The surface this binder covers on head decoration protein has three parts: a helix near the start of the chain, a few neighbouring strands, and a loop near the far end. It mixes hydrophobic side chains with histidines, lysines and an arginine. The binder is a nanobody, with three recognition loops called CDR1, CDR2 and CDR3.

Target sequence: MTPDQALASHRRMLAQAGSGAVLVRRYAGKGVSRAIVAEASALAKVTMYKPEQLVGGIVQGDRKAIVLVDPDAAVAPGQVALTAMLPLSNDDKLVISGREAAIQGVDDQARRIHGVLIALEIQVRG

Starting nanobody: DVQLVESGGGVVQPGGSLRLSCVASGYFSSIYDMGWYRQAPGKEREKVAHIRSGGSTYYADSAKGRFTISRDESKNTVYLQMNSLRPEDTAAYYCRAELIFDDEPYWGQGTLVTVSS

This is the structural model for those sequences.
Amino acid sequence: MTPDQALASHRRMLAQAGSGAVLVRRYAGKGVSRAIVAEASALAKVTMYKPEQLVGGIVQGDRKAIVLVDPDAAVAPGQVALTAMLPLSNDDKLVISGREAAIQGVDDQARRIHGVLIALEIQVRG
Amino acid sequence: DVQLVESGGGVVQPGGSLRLSCVASGYFSSIYDMGWYRQAPGKEREKVAHIRSGGSTYYADSAKGRFTISRDESKNTVYLQMNSLRPEDTAAYYCRAELIFDDEPYWGQGTLVTVSS
Repeated sequence: MTPDQALASHRRMLAQAGSGAVLVRRYAGKGVSRAIVAEASALAKVTMYKPEQLVGGIVQGDRKAIVLVDPDAAVAPGQVALTAMLPLSNDDKLVISGREAAIQGVDDQARRIHGVLIALEIQVRG
Repeated sequence: DVQLVESGGGVVQPGGSLRLSCVASGYFSSIYDMGWYRQAPGKEREKVAHIRSGGSTYYADSAKGRFTISRDESKNTVYLQMNSLRPEDTAAYYCRAELIFDDEPYWGQGTLVTVSS
């Protein structure tokens, strides 16, 4: 399976599962001057961690977001492509179902097909 | 559903070799990671090796230099070549696969490796 075939297959799978888009949000500035400077929409699967996974820096109530990295996704007015925001950091936020959650960690290395990044794994809190 | 079928286990003398195979089928999402774990009686399951799509590999210290993991993506098969086997390598060996859009790994039923004099 090629990276393009994997992207197409996973795009279809997420649409059929009724998975909503998440919003990746970036701030700049501090205190009262802190403002949103970039946002990107992406399809994602969001799940809870199981009790046996609550080790190290993962705590009860954290969620795992597996976020599709689709370079061909349409970009809404006022947004940027997700690929333009990579790499993400813990200073970025994920908006899930309209509520902002803090990013605790990002794995942008593992979920690849033939070296091409297909998805991010993001640990979120909130 | 996803099925992982291991083969290649058996009884071998110390210093001998075995090649384990694991064939994946029934997956609904691309498999990005395949690997081998083992569990000796009375011990916790431990990682032996893994290989990712694109070919990068990891080996536990106990396996490094003696074991080689490889993957034939056209057959969705992962192999573990085990050389210079020792009695402490005696265990049930389990295949593990991770899919891009699944939050849990899949496991095979295991294949027994016994290294005895």

All structures here, and the effect of every edit, come from computation rather than measurement. Residues are numbered sequentially along each chain, not by an antibody scheme.

At the start, the binder's CDR3 rests Phe101 against target His10, Met13, Leu14, Ile66, Leu68 and Ala119, and Ile100 against target His10, Arg111 and Ile118. CDR1 spans the helix and the loop, while CDR2 meets the loop. Every edit below is to the binder, and each variant is built from the best design so far.

The first variant carries Ser30Val, Tyr32Phe and Ile100Arg, and what happens to predicted binding is that it goes far down. Binder Ile100 lay against target Arg111, so an arginine there may trade a hydrophobic contact for charge repulsion. That is only an inference, since the edits come together and the variant has no reliable modelled placement.

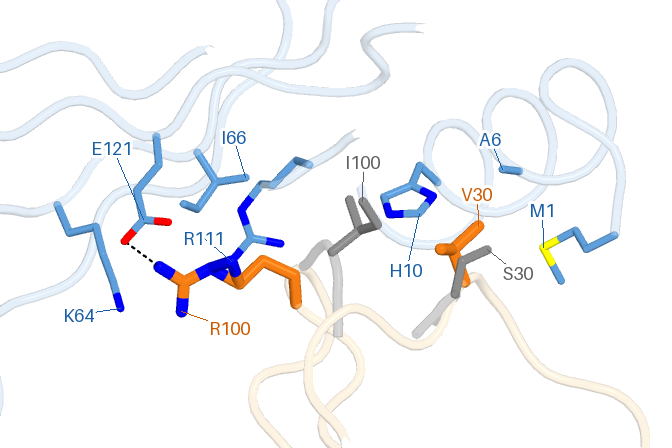
Ile100Arg and Ser30Val near target His10 and Arg111, with old side chains in gray, new ones in orange and target residues in blue. Here and below, any dashes link polar atoms that lie close in one sampled model; the description keeps to bonds found in a majority of the models.

The Ser30Val, Ile31Leu and Arg52Trp variant is predicted to bind far less avidly than the starting design. Binder Ser30 touched target Ile113, binder Ile31 only grazed it, and binder Arg52 leaned on target Ala110. The new shapes may fit poorly along this loop, but their positions are too uncertain to tell.

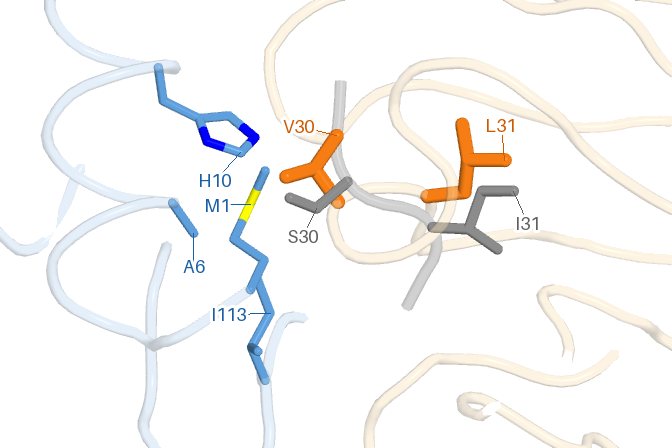
Ser30Val and Ile31Leu with target Met1, Ala6, His10 and Ile113.

With Tyr32Phe and Asp103Glu, the binder's modelled hold on the target loosens greatly. Binder Tyr32 lay against target Ala110 and Arg111, and binder Asp103 hydrogen-bonded to target Thr47. Both edits are conservative, removing a hydroxyl and adding a methylene. No dependable structure emerges, and the old contacts do not explain so large a loss.

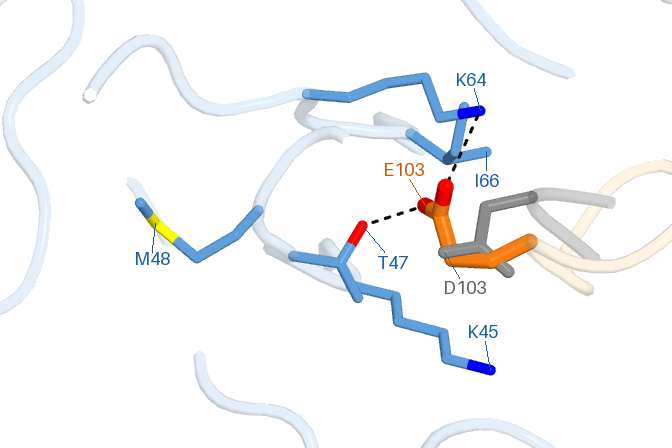
Asp103Glu with target Lys45, Thr47 and Lys64.

Now, when it comes to Ser30Ile, Gly54Asp and Ile100Arg, predicted binding gets much worse. Again arginine replaces the isoleucine beside target Arg111, and binder Gly54, which just brushed target His114, gains a charged side chain. Repulsion at position 100 remains plausible, though the complex is uncertain and no edit is isolated.

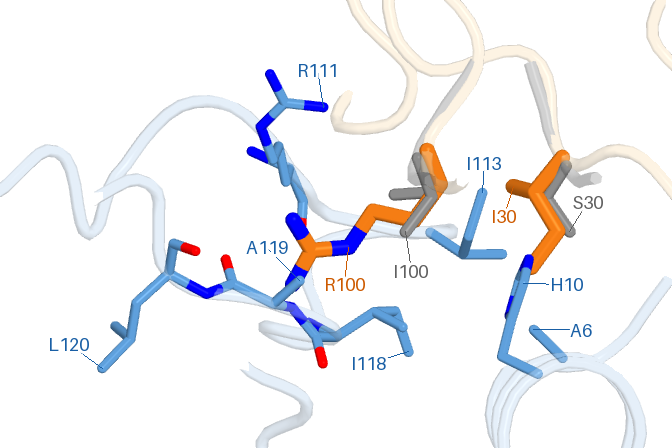
Ile100Arg and Ser30Ile, laid onto the earlier design's pose, with target His10, Arg111, Ile113 and Ile118.

As a result of Phe28Leu, Arg52Val and Phe101Glu, a great deal of predicted affinity is lost. Binder Phe28 touched target Met13, and binder Phe101 covered the largely hydrophobic patch between helix and strands. Burying a carboxylate there would be costly, which makes Phe101Glu a natural suspect, although no trustworthy structure confirms it.

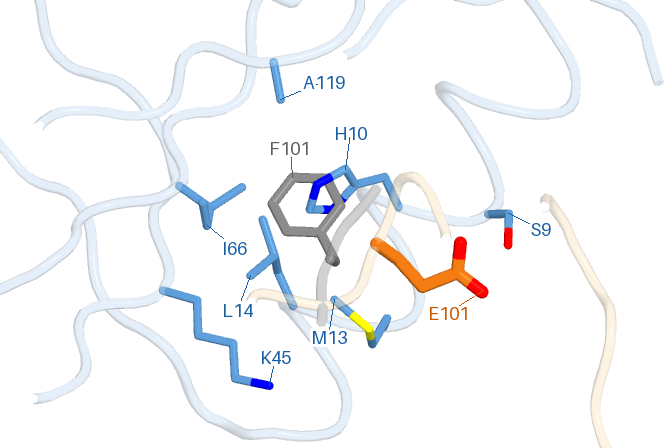
Phe101Glu with target His10, Met13, Leu14 and Ile66.

Next come Phe28Ile, Ser30Glu and Leu99His; binding drops steeply, per the model. Binder Ser30 and Leu99 made backbone hydrogen bonds with target His10 and Arg111, respectively. New side chains can disturb such bonds by shifting a loop, but this variant cannot be placed well enough to check.

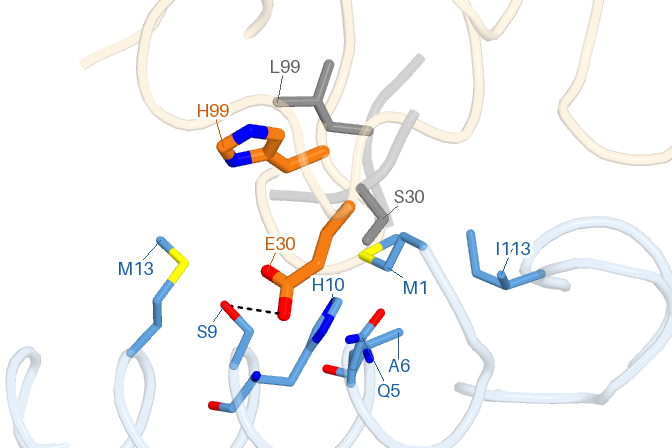
Ser30Glu and Leu99His with target Ser9, His10, Met13 and Ile113.

What happens to predicted binding with Ser29Val and Arg52Pro is that it stays about where it was. Binder position 29 exchanges a hydrogen bond to target His10 for contact with Met1, while Pro52 gives up the contact with target Ala110. Elsewhere, binder Tyr27 replaces Phe28 against target Met13, binder Asp103 gains a salt bridge to target Lys64, and binder Ser30 loses its contacts. Gains and losses may cancel, and the starting design remains the best so far.

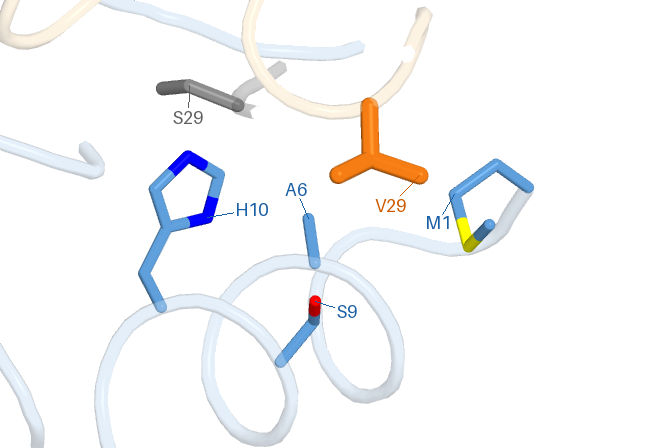
Ser29Val, with the old binder laid onto the new pose, beside target Met1, Ala6, Ser9 and His10.

The Tyr32Trp and Arg52Asp variant is predicted to bind less avidly than the best design so far. Both original side chains touched target Ala110, so a larger ring and a reversed charge arrive at the same spot. Either could be responsible, as the new arrangement is unresolved.

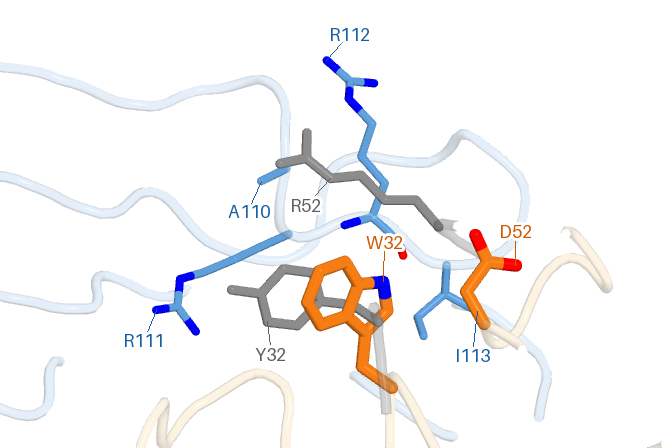
Tyr32Trp and Arg52Asp with target Ala110, Arg111, Arg112 and Ile113.

With Phe28Tyr and Phe101Tyr, the computed hold on the target loosens. Both rings touched target Met13, and each now carries a hydroxyl. A hydroxyl buried without a hydrogen-bond partner carries a penalty, which may apply here, although the new contacts cannot be trusted.

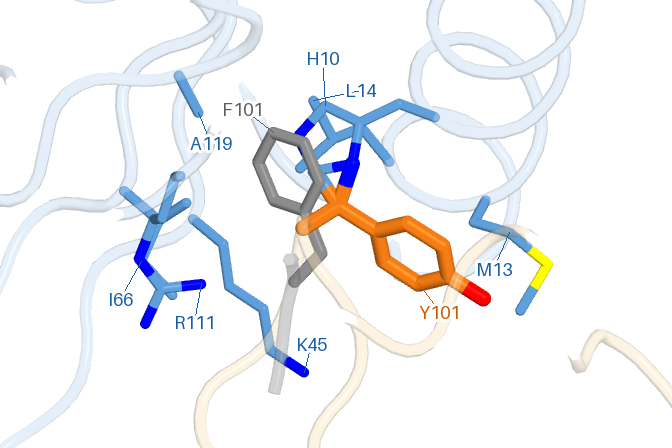
Phe101Tyr with target His10, Met13, Leu14, Ile66 and Ala119.

When it comes to Ser29Gly, Tyr32Leu and Ser53Thr, expected binding gets much worse. The binder loses the serine that hydrogen-bonded to target His10 and the ring beside target Arg111, and adds a methyl where Ser53 approached the backbone of target His114. With no reliable pose, these effects cannot be separated.

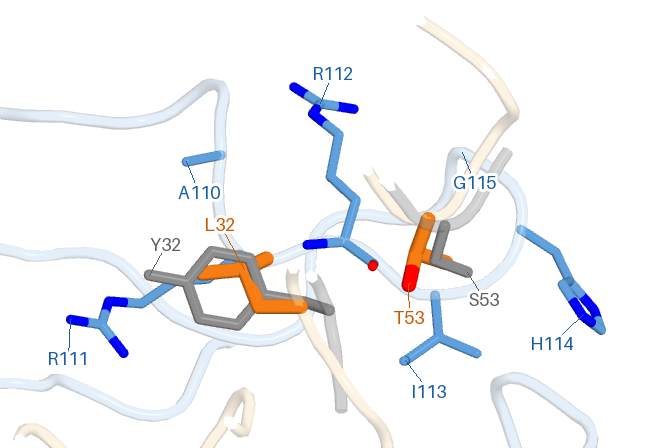
Ser53Thr and Tyr32Leu, laid onto the earlier design's pose, along target Ala110 to Gly115.

As a result of Ser29Trp, Gly54Pro and Asp103Glu, a great deal of predicted affinity is gained. Where serine offered a hydrogen bond to target His10, binder Trp29 spreads across Met1, Ser9 and His10. Binder Pro54 settles against target Gly115, and binder Glu103 still touches target Thr47 but lacks the aspartate's hydrogen bonds.

The neighbours adjust too. Binder Ser53 gains contact with target Arg112 and a hydrogen bond to the Gly115 backbone, and binder Tyr32 hydrogen-bonds to target Arg111, while binder Phe28 and Ser30 lose earlier contacts. Broader cover of the helix and a stiffer CDR2 may explain the gain, but the credit belongs to the set. All three edits are carried forward.

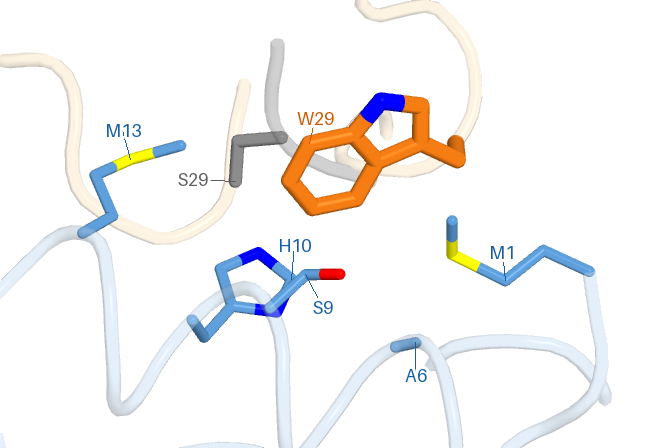
Ser29Trp, with the old binder laid onto the new pose, beside target Met1, Ser9 and His10.

Next come Tyr27Arg and Tyr32Phe; binding rises, per the model. Binder Arg27 grazes target Met13, where the tyrosine had no lasting contact. Binder Phe32 stays against target Ala110 and Arg111 but loses the hydrogen bond, so the hydroxyl appears dispensable here. These small changes do not clearly explain the gain. Notice that Tyr32Phe also appeared in two variants that fared badly: a losing combination does not condemn each of its members. Both edits are kept.

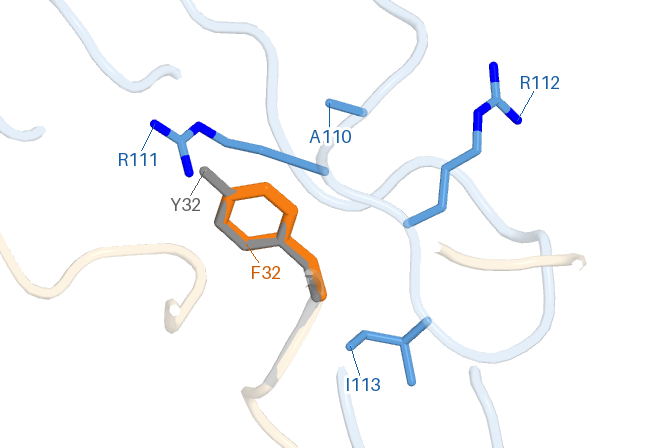
Tyr32Phe with target Ala110, Arg111, Arg112 and Ile113.

What happens to predicted binding with Ser53Asn and Ile100Leu is that it falls far below that of the best design so far. Binder Leu100 touches the same residues as isoleucine and adds a backbone hydrogen bond to target Arg111. Binder Asn53 bonds to the backbone of target Arg112, but loses serine's bonds to the His114 and Gly115 backbone. This suggests that the short serine suits the loop, although leucine's different shape may also matter.

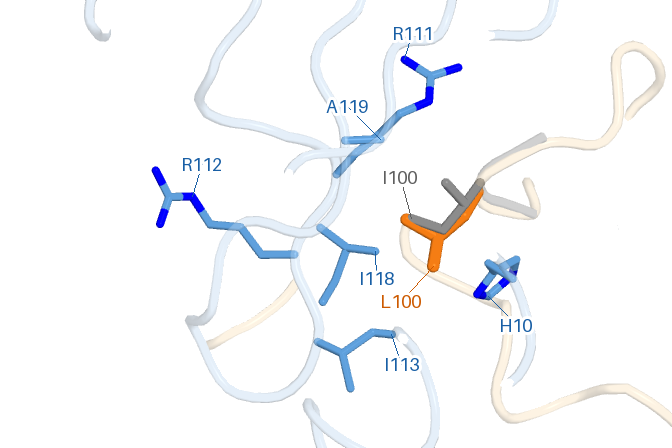
Ile100Leu with target His10, Arg111, Ile113 and Ile118.

The Phe32Ser, Ser53Gln and Phe101Trp variant is expected to bind far less avidly than the best design so far. It removes the ring beside target Arg111, lengthens the side chain facing the loop backbone, and enlarges the ring on the hydrophobic patch. Each could hurt, and the model finds no convincing placement.

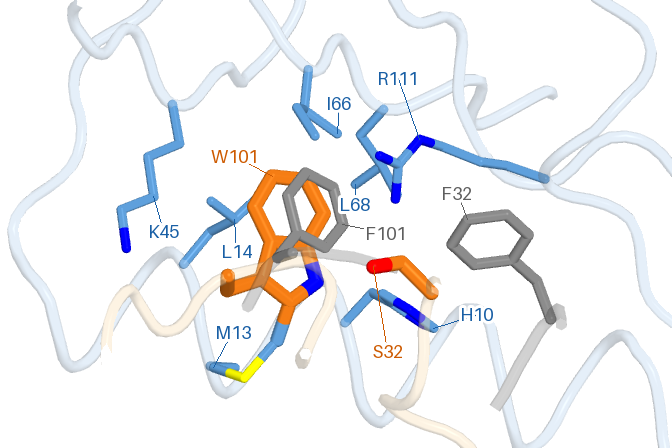
Phe101Trp and Phe32Ser with target Met13, Leu14, Ile66, Leu68 and Arg111.

With Ser53Arg and Leu99Arg, the predicted hold loosens greatly. Binder Leu99 had no persistent contact by this stage, whereas binder Ser53 fitted closely against the target loop. Bulk and positive charge near target Arg111 and Arg112 may be unwelcome, though the structure is again uncertain.

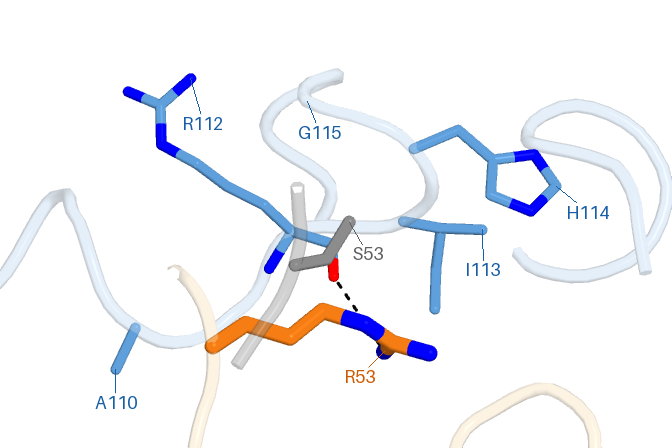
Ser53Arg with target Arg112, Ile113, His114 and Gly115.

The best design overall carries Tyr27Arg, Ser29Trp, Tyr32Phe, Gly54Pro and Asp103Glu. It is predicted to bind far better than the start, with a confidently modelled interface.

Final nanobody: DVQLVESGGGVVQPGGSLRLSCVASGRFWSIFDMGWYRQAPGKEREKVAHIRSPGSTYYADSAKGRFTISRDESKNTVYLQMNSLRPEDTAAYYCRAELIFDEEPYWGQGTLVTVSS

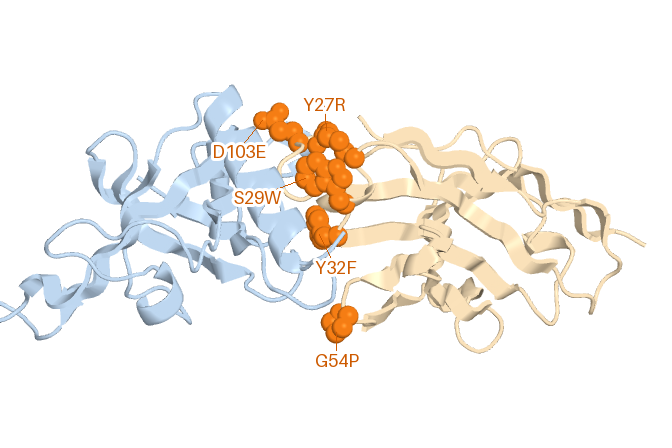
The whole final complex, with the target in pale blue, the binder in pale orange and side chains that differ from the start as orange spheres.

What does this target want? The predictions favor a hydrophobic centre, with binder Phe101 on the patch around target Met13, Leu14, Ile66 and Leu68, and binder Ile100 between target His10 and the loop. In CDR1 they favor aromatic rings: Trp29 over target Met1, Ser9 and His10, and Phe32 against target Ala110 and Arg111. In CDR2 they favor small, polar Ser53 bonding to the backbone of target His114 and Gly115, with binder Pro54 alongside. Binder Glu73 and Glu104 add polar links to target His114 and Lys50, respectively, though neither was varied.

The predictions disfavor variants with arginine or leucine at binder position 100, a charged or larger side chain at 101, or a bulkier replacement for Ser53. Since every edit came with others, these preferences describe combinations more firmly than single residues.